The target was phosphohistidine phosphatase.

Target sequence: MAKKLLLVRHGKSEWGNAHLADFDRPLNPRGHRNAPEMAARLLQKDLVPQLIVSSPALRAITTAKHFAQAWKKSAEQIKEEASIYEANVKTLLKVINRFNNRYDYIAIFGHNPGFTDLANYLSDADIYNIPTCGTVLIEFPFDEWELVSHHTGRLLQFDYPKSLNED

Starting minibinder sequence: SMTRPELIEKLEDLQDELRKISKIYKYYSDMEKKGQKSSDWQASLFVIAGKRMVELKRMIAETIRKLA

Structure prediction before any mutation:
Amino acid sequence: MAKKLLLVRHGKSEWGNAHLADFDRPLNPRGHRNAPEMAARLLQKDLVPQLIVSSPALRAITTAKHFAQAWKKSAEQIKEEASIYEANVKTLLKVINRFNNRYDYIAIFGHNPGFTDLANYLSDADIYNIPTCGTVLIEFPFDEWELVSHHTGRLLQFDYPKSLNED
Amino acid sequence: SMTRPELIEKLEDLQDELRKISKIYKYYSDMEKKGQKSSDWQASLFVIAGKRMVELKRMIAETIRKLA
């Protein structure tokens, strides 16, 4: 059996409101547009996760809600995990290692640089930067989340909003 | 140069990785002993796991020496 992990960096967020704490910074219009588009690409490929886990930061949970809606899942099915907020690789790995093994495909929604670093730590990926609303799919050839570690996975897919329009 | 708390954290991280990769290595070693077929990917990871275990043991020993 195999495990699959989808990493999603939150959509583009609003700039310039000095009165908001970082935690409360919302998606901008581009972020709201990109999230359902990226979710639709995964749906078209039959790559919908069984469990959605998100940082509770507004920009991350809002991105996760867009993906859930596109996948016909309720917002109540999103599990919030506070430790993902501003997490480094070590913290993210602990979150992943505690996942219930009944789920074979889980998505996590969070932030850079931790998510870019995690993708490269877990797999054969050589990603310079995961863009906002970028999606990274990693597969592991074992059936226990506890065994997820350094280079135990392989990169199946890396996609992002502007990949089709960049010249 | 790393501080003593940083060396202790590094050691704990290395030991945790060694524990995980050793379980993966044993799983695939047991498959081989039972004559069970593995995919090319599983076979590749088995080789990688063996090499990583050696590297981790060396790194752990070096970190312990720095803590002495």
């Amino acid at each position: 059996m195999a495990k699959k992990l989808l990493l999603v960096r939150h959509g583009k967020s609003e700039w310039g409101n000095a009165h908001l704490a970082d935690f409360d910074r919302p998606l901008n219009p581009r972020g709201h547009r990109n999230a359902p588009e990226m979710a639709a690409r995964l749906l078209q490929k039959d790559l919908v996760p069984q469990l959605i886990v998100s940082s509770p930061a507004l920009r991350a949970i809002t991105t996760a809600k867009h993906f859930a809606q596109a996948w016909k899942k309720s917002a109540e099915q999103i599990k919030e995990e506070a430790s993902i907020y501003e997490a480094n690789v070590k913290t993210l790995l602990k979150v992943i290692n505690r996942f219930n093994n009944r789920y074979d495909y889980i998505a996590i929604f969070g932030h850079n640089p931790g998510f870019t670093d995690l993708a490269n730590y877990l797999s054969d990926a050589d990603i310079y930067n995961i863009p906002t609303c970028g999606t990274v799919l990693i597969e592991f050839p074992f059936d226990e989340w506890e065994l997820v570690s350094h280079h135990t996975g392989r990169l199946l897919q890396f996609d992002y909003p502007k990949s089709l329009n960049e010249d | 140069s790393m501080t003593r708390p940083e060396l202790i954290e590094k050691l704990e991280d290395l030991q945790d990785e060694l524990r995980k990769i050793s379980k993966i290595y044993k799983y695939y070693s047991d498959m081989e002993k039972k004559g069970q077929k593995s995919s090319d990917w599983q076979a590749s990871l088995f080789v990688i796991a063996g090499k990583r275990m050696v590297e981790l043991k060396r790194m752990i020993a070096e970190t312990i020496r720095k803590l002495a």

All structures and binding changes described here were computed predictions, not laboratory measurements.

The first mutant carried R52M, in the second helix of the starting binder, where Arg52 had rested against the target's His150. The mutation was predicted to weaken binding, so the starting design remained the template, the sequence on which the next mutant was built. Met52 only grazed His150, and the binder's Glu17 also lost its packing against that histidine. Arginine's longer, flat-ended side chain probably covered the ring better.

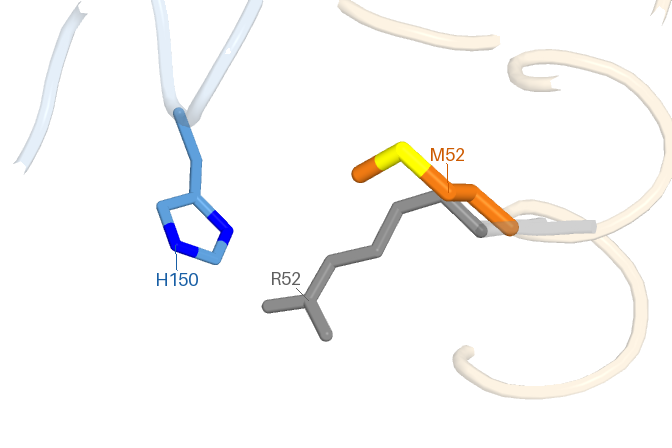
R52M beside the target's His150, with the old side chain in gray, the new one in orange and the target residue in blue. Only one of the repeated predictions is pictured each time, with dashes for its possible hydrogen bonds; some don't hold up in repeat predictions, and the text doesn't count them.

I48Y changed a second-helix isoleucine that had made no lasting contact with the target. Its predicted effect on binding was strongly favorable, and this mutant became the template. Tyr48 formed hydrogen bonds with the backbone and side chain of the target's His150 and lay against His151, although the binder's Glu17 loosened from His150. Tyrosine apparently spanned a gap that isoleucine could not, supplying a ring for packing and a hydroxyl for hydrogen bonding.

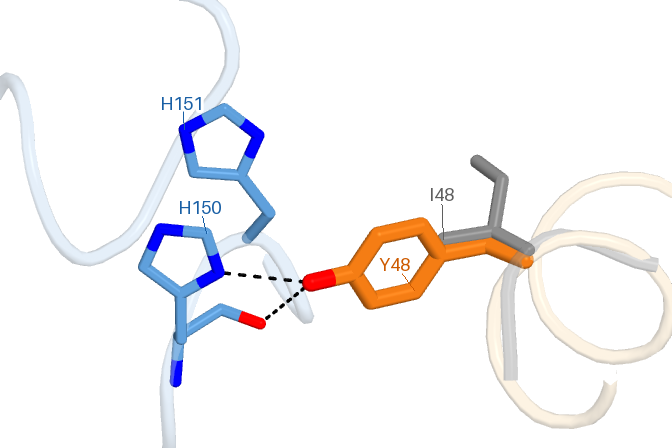
I48Y with the target's His150 and His151.

L45D put a carboxylate in the second helix, where leucine had nestled against the target's Pro141, Phe142 and Thr152. Afterward, the binder was predicted to hold the target far more loosely than the template did. Asp45 traded those contacts for a salt bridge to the target's Arg154, and the binder's Asp13 and Trp41 lost some packing. The new charge pair seemingly could not repay the loss of buried nonpolar surface.

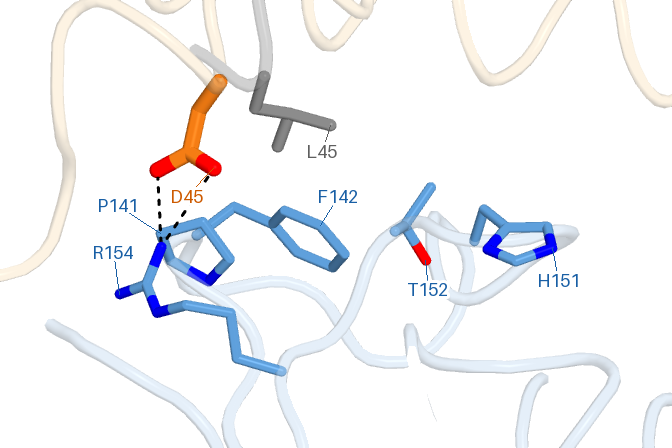
L45D among the target's Pro141, Phe142, His151, Thr152 and Arg154.

In the first helix, I24W enlarged a residue that had fitted among the target's Phe142, Leu147 and Thr152. The mutation greatly weakened predicted binding. Of those partners, Trp24 kept only Phe142, and the binder's Tyr28 lost its hydrogen bond to the backbone of the target's Pro141. The indole was probably too bulky for the site and shifted the binder, a cost that new contacts elsewhere did not offset.

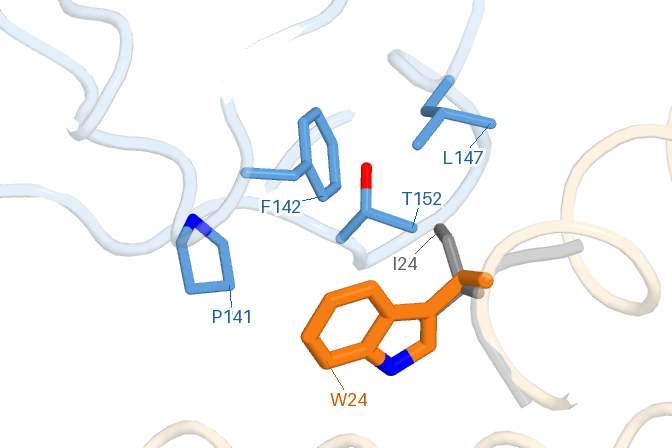
I24W with the target's Pro141, Phe142, Leu147 and Thr152.

E17D shortened a first-helix glutamate that had only brushed the target's Tyr121 and His150. The computed effect on binding was unfavorable. Asp17 kept the negative charge and made similarly faint contact, now with the target's Tyr121 and Ser149. The contacts did not explain the result, though aspartate's lower tendency to form a helix may have contributed.

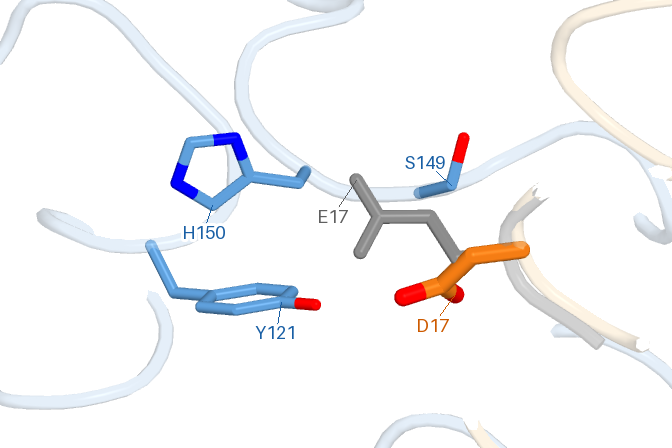
E17D near the target's Tyr121, Ser149 and His150.

Q42F placed an aromatic ring in the second helix, where glutamine had just reached the target's Pro141. In the prediction, this mutant gripped the target much less tightly than the template did. Phe42 settled against Pro141, but the binder's Tyr28 lost its hydrogen bond to that proline's backbone. The ring may have crowded this edge of the interface.

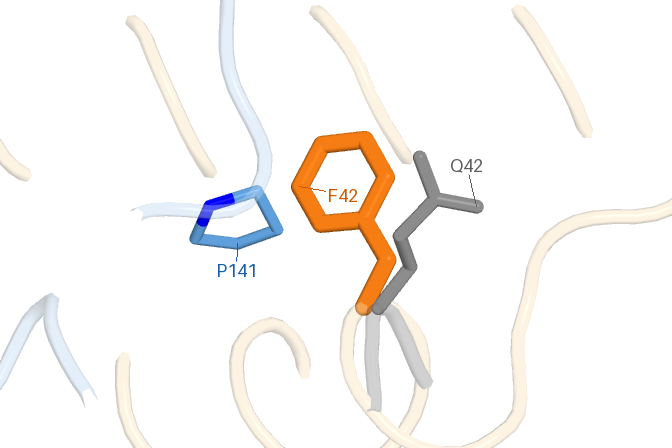
Q42F beside the target's Pro141.

Q42L replaced the same glutamine, and its glancing contact with the target's Pro141, with a smaller hydrophobic residue than phenylalanine. This too was predicted to weaken binding sharply. Leu42 packed against Pro141 and no contact was lost elsewhere, so the Tyr28 hydrogen bond could not account for both results. The position seemed to prefer polar glutamine, for reasons the contacts did not reveal.

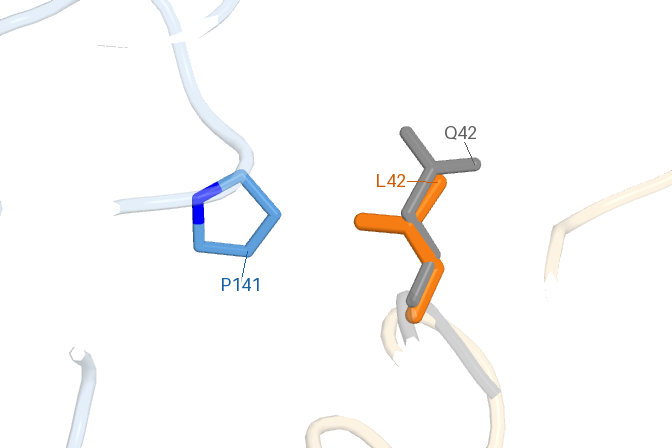
Q42L beside the target's Pro141.

Y27F removed the hydroxyl from a first-helix tyrosine that had lightly touched the target's Met1. Its modelled effect on binding was negligible, and the template kept Tyr27. Phe27 made closer contact with Met1, but chain ends are often mobile, and packing against one may have been worth little.

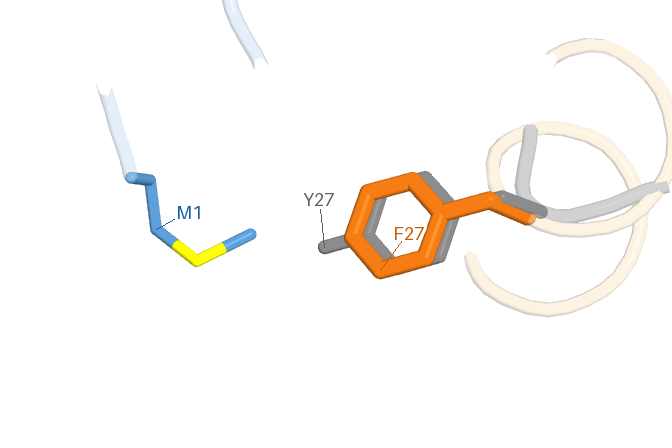
Y27F with the target's Met1.

I24F put a phenyl ring where the binder's isoleucine had met the target's Phe142, Leu147 and Thr152. The mutant's predicted hold was far looser than the template's. Like tryptophan, Phe24 retained only Phe142; the binder also lost the Tyr28 hydrogen bond and the packing of Arg52 against the target's His150. Together, the aromatic mutants suggested that this site needed isoleucine's compact, branched shape as well as its hydrophobicity.

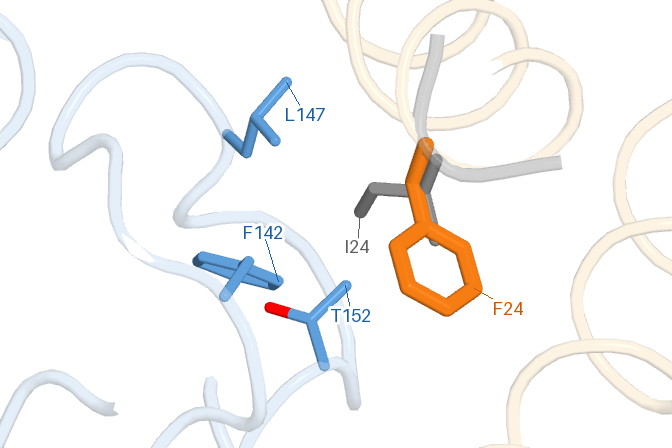
I24F among the target's Phe142, Leu147 and Thr152.

W41A cut back a second-helix tryptophan that had spread across the target's Glu139, Phe140, Pro141 and Arg154. The mutation improved predicted binding and joined I48Y in the template. Ala41 touched only Pro141, and no new contact appeared elsewhere to explain the gain. One possibility was that the large indole, lying partly against charged residues, had kept the helix from seating comfortably. A side chain could evidently touch a broad surface without helping.

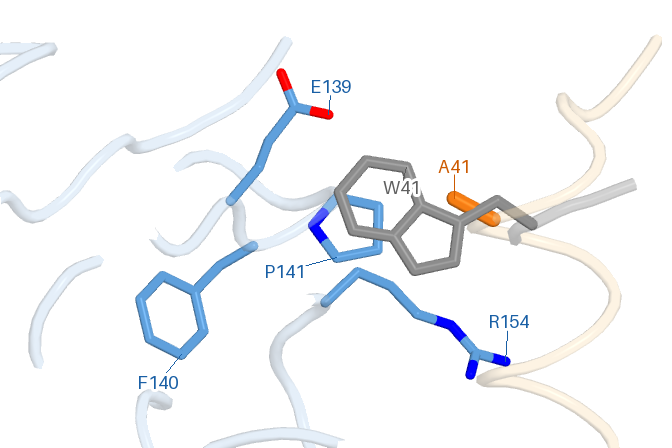
W41A with the target's Glu139, Phe140, Pro141 and Arg154.

On this new template, K10L replaced a first-helix lysine that had no stable partner on the target. The predicted effect on binding was essentially nil, and the mutation was not kept. Leu10 also stayed clear of the target, which probably explained why losing the charge mattered so little.

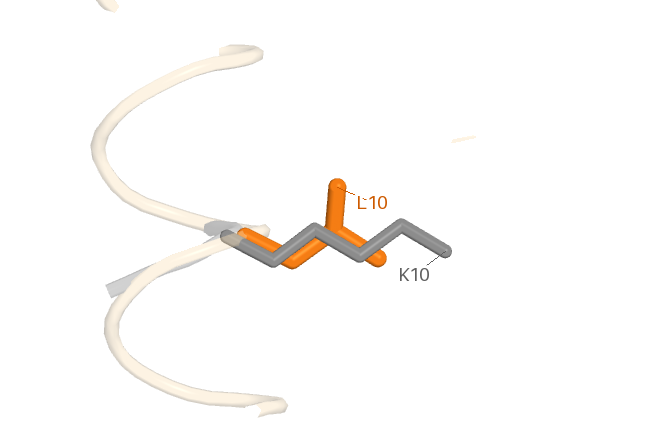
K10L, with no target residue close enough to be drawn.

E17K reversed the charge of the binder glutamate that skimmed the target's Tyr121, Ser149 and His150. The resulting binder was expected to hold on far more loosely than the template. Lys17 kept only a faint contact with Tyr121, and the salt bridge between the binder's Asp13 and the target's Lys90 disappeared. A positive charge one turn from Asp13 may have disturbed that pairing. Since aspartate had also fared worse, both charge and length seemed to matter at position 17.

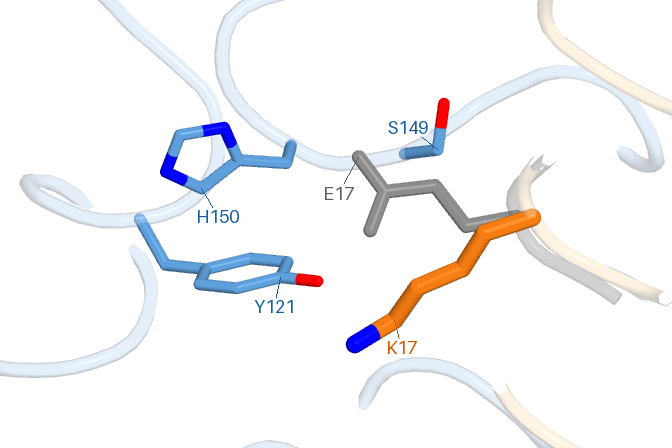
E17K near the target's Tyr121, Ser149 and His150.

Q42L was then tried with Ala41 as its neighbor, in a template where Gln42 still only grazed the target's Pro141. It again weakened predicted binding, though less severely than before. This time Leu42 hardly reached Pro141, and the binder's Tyr28 lost its hydrogen bond to that residue. The preference for glutamine therefore did not appear to depend on the adjacent tryptophan.

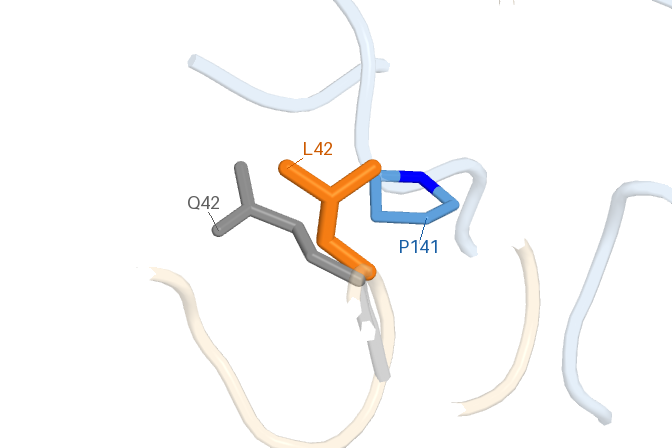
Q42L next to the target's Pro141.

Y28F removed the first-helix hydroxyl that donated the hydrogen bond to the backbone of the target's Pro141. The computed effect on binding was neutral, and Tyr28 stayed in the template. Phe28 could not make the bond and only brushed the proline. This suggested that the bond itself was worth little, and that its loss in earlier mutants had been more a sign of a shifted interface than the cause of their decline.

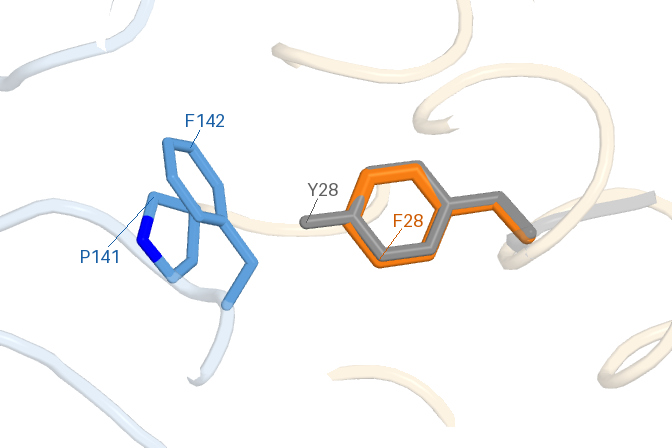
Y28F with the target's Pro141 and Phe142.

S22T added a methyl group to a first-helix serine that made no persistent contact with the target. The mutant was predicted to hold on about as tightly as the template, which was left unchanged. Thr22 found no partner either, and the helix apparently tolerated the extra branch.

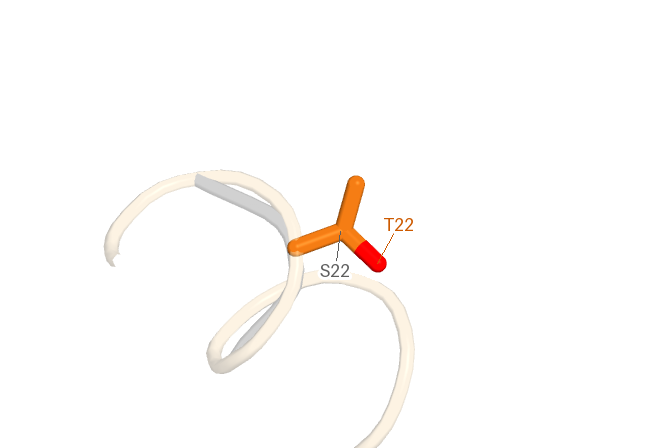
S22T, with no target residue near enough to show.

K20D reversed a charge in the first helix, where lysine had hydrogen-bonded to the target's Asn97 and lain along Leu147. The mutation greatly weakened modelled binding. Asp20 rested against the target's Ser149 instead. Although the binder's Glu17 and Tyr27 gained contacts, its Glu9 lost a salt bridge to the target's Lys90, and its Lys23 and Ala41 lost packing. Aspartate probably lacked both the reach to Asn97 and the hydrocarbon stem to cover Leu147, and the target's nearby Glu146 may have repelled it.

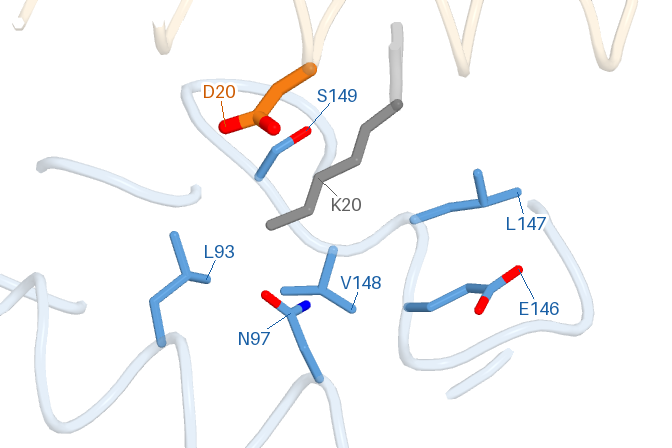
K20D among the target's Leu93, Asn97, Glu146, Leu147, Val148 and Ser149.

R19V replaced a first-helix arginine that had formed a salt bridge with the target's Glu146. Its predicted effect on binding was negligible, and the template retained arginine. Val19 made no lasting contact with the target. The bridge may have been dispensable because the binder's Lys23 also paired with Glu146.

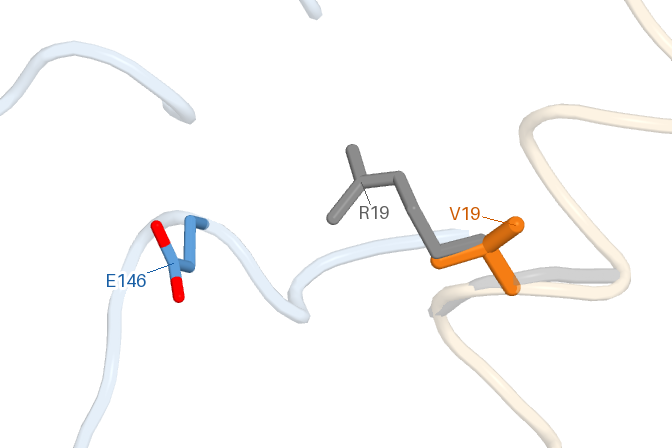
R19V beside the target's Glu146.

K23R kept the positive charge of that first-helix lysine, which had paired with the target's Glu146 and leaned on Leu147. The mutant's computed grip was about as tight as the template's, so it was not carried forward. Arg23 preserved both contacts and added a salt bridge to the target's Glu144. Surface charge pairs often barely repay the cost of shedding water, which may have been the case here.

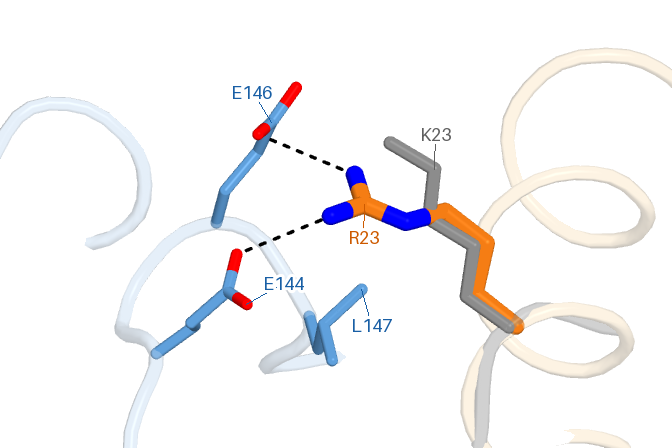
K23R with the target's Glu144, Glu146 and Leu147.

E12A trimmed a first-helix glutamate that had not engaged the target. It had no appreciable effect on predicted binding and was not kept. Ala12 likewise stayed out of the interface, and alanine, which suits helices well, probably left the fold intact.

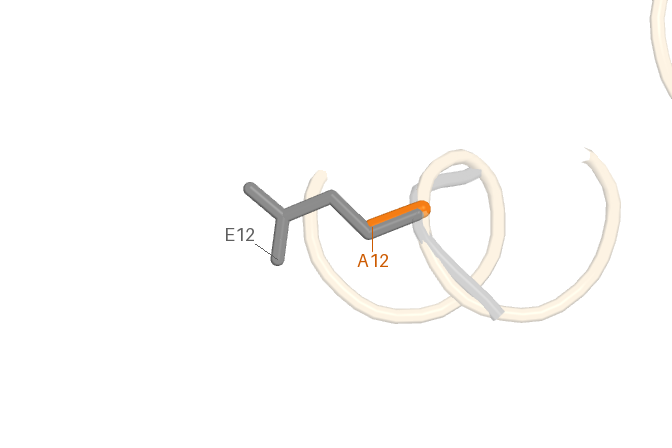
E12A, with no target residue within drawing distance.

The best design overall carried I48Y and W41A, and it was predicted to bind far better than the starting minibinder, with a confidently modelled interface.

Final sequence: SMTRPELIEKLEDLQDELRKISKIYKYYSDMEKKGQKSSDAQASLFVYAGKRMVELKRMIAETIRKLA

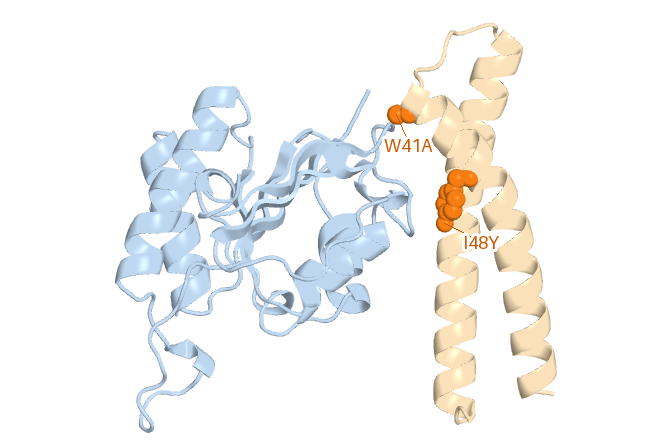
The final complex, with the target in pale blue, the binder in pale orange and the side chains changed by W41A and I48Y as orange spheres.

For this target, the predictions favored a binder with compact hydrophobic side chains, Ile24 and Leu45, over the patch formed by the target's Pro141, Phe142, Leu147 and Thr152. They also favored good coverage of the target's histidine loop, with the binder's Tyr48 hydrogen-bonding to His150 and lying against His151, and its Arg52 resting on His150. Binder position 20 did better with a long, positive lysine that reached the target's Asn97, and position 41 with a small alanine in place of tryptophan. The binder's Glu17 and Gln42 were worth keeping despite their faint contacts.

Salt bridges flanked this core, from the binder's Glu9 and Asp13 to the target's Lys90 and from its Arg19 and Lys23 to the target's Glu146. Removing the Arg19 bridge or adding one at position 23 made little predicted difference, as did dropping the hydroxyl of the binder's Tyr27 or Tyr28 and the mutations tried at positions 10, 12 and 22. The changes the predictions argued against were aromatic bulk at binder position 24, aspartate at 20 or 45, phenylalanine or leucine at 42, methionine at 52, and a shorter or positively charged side chain at 17.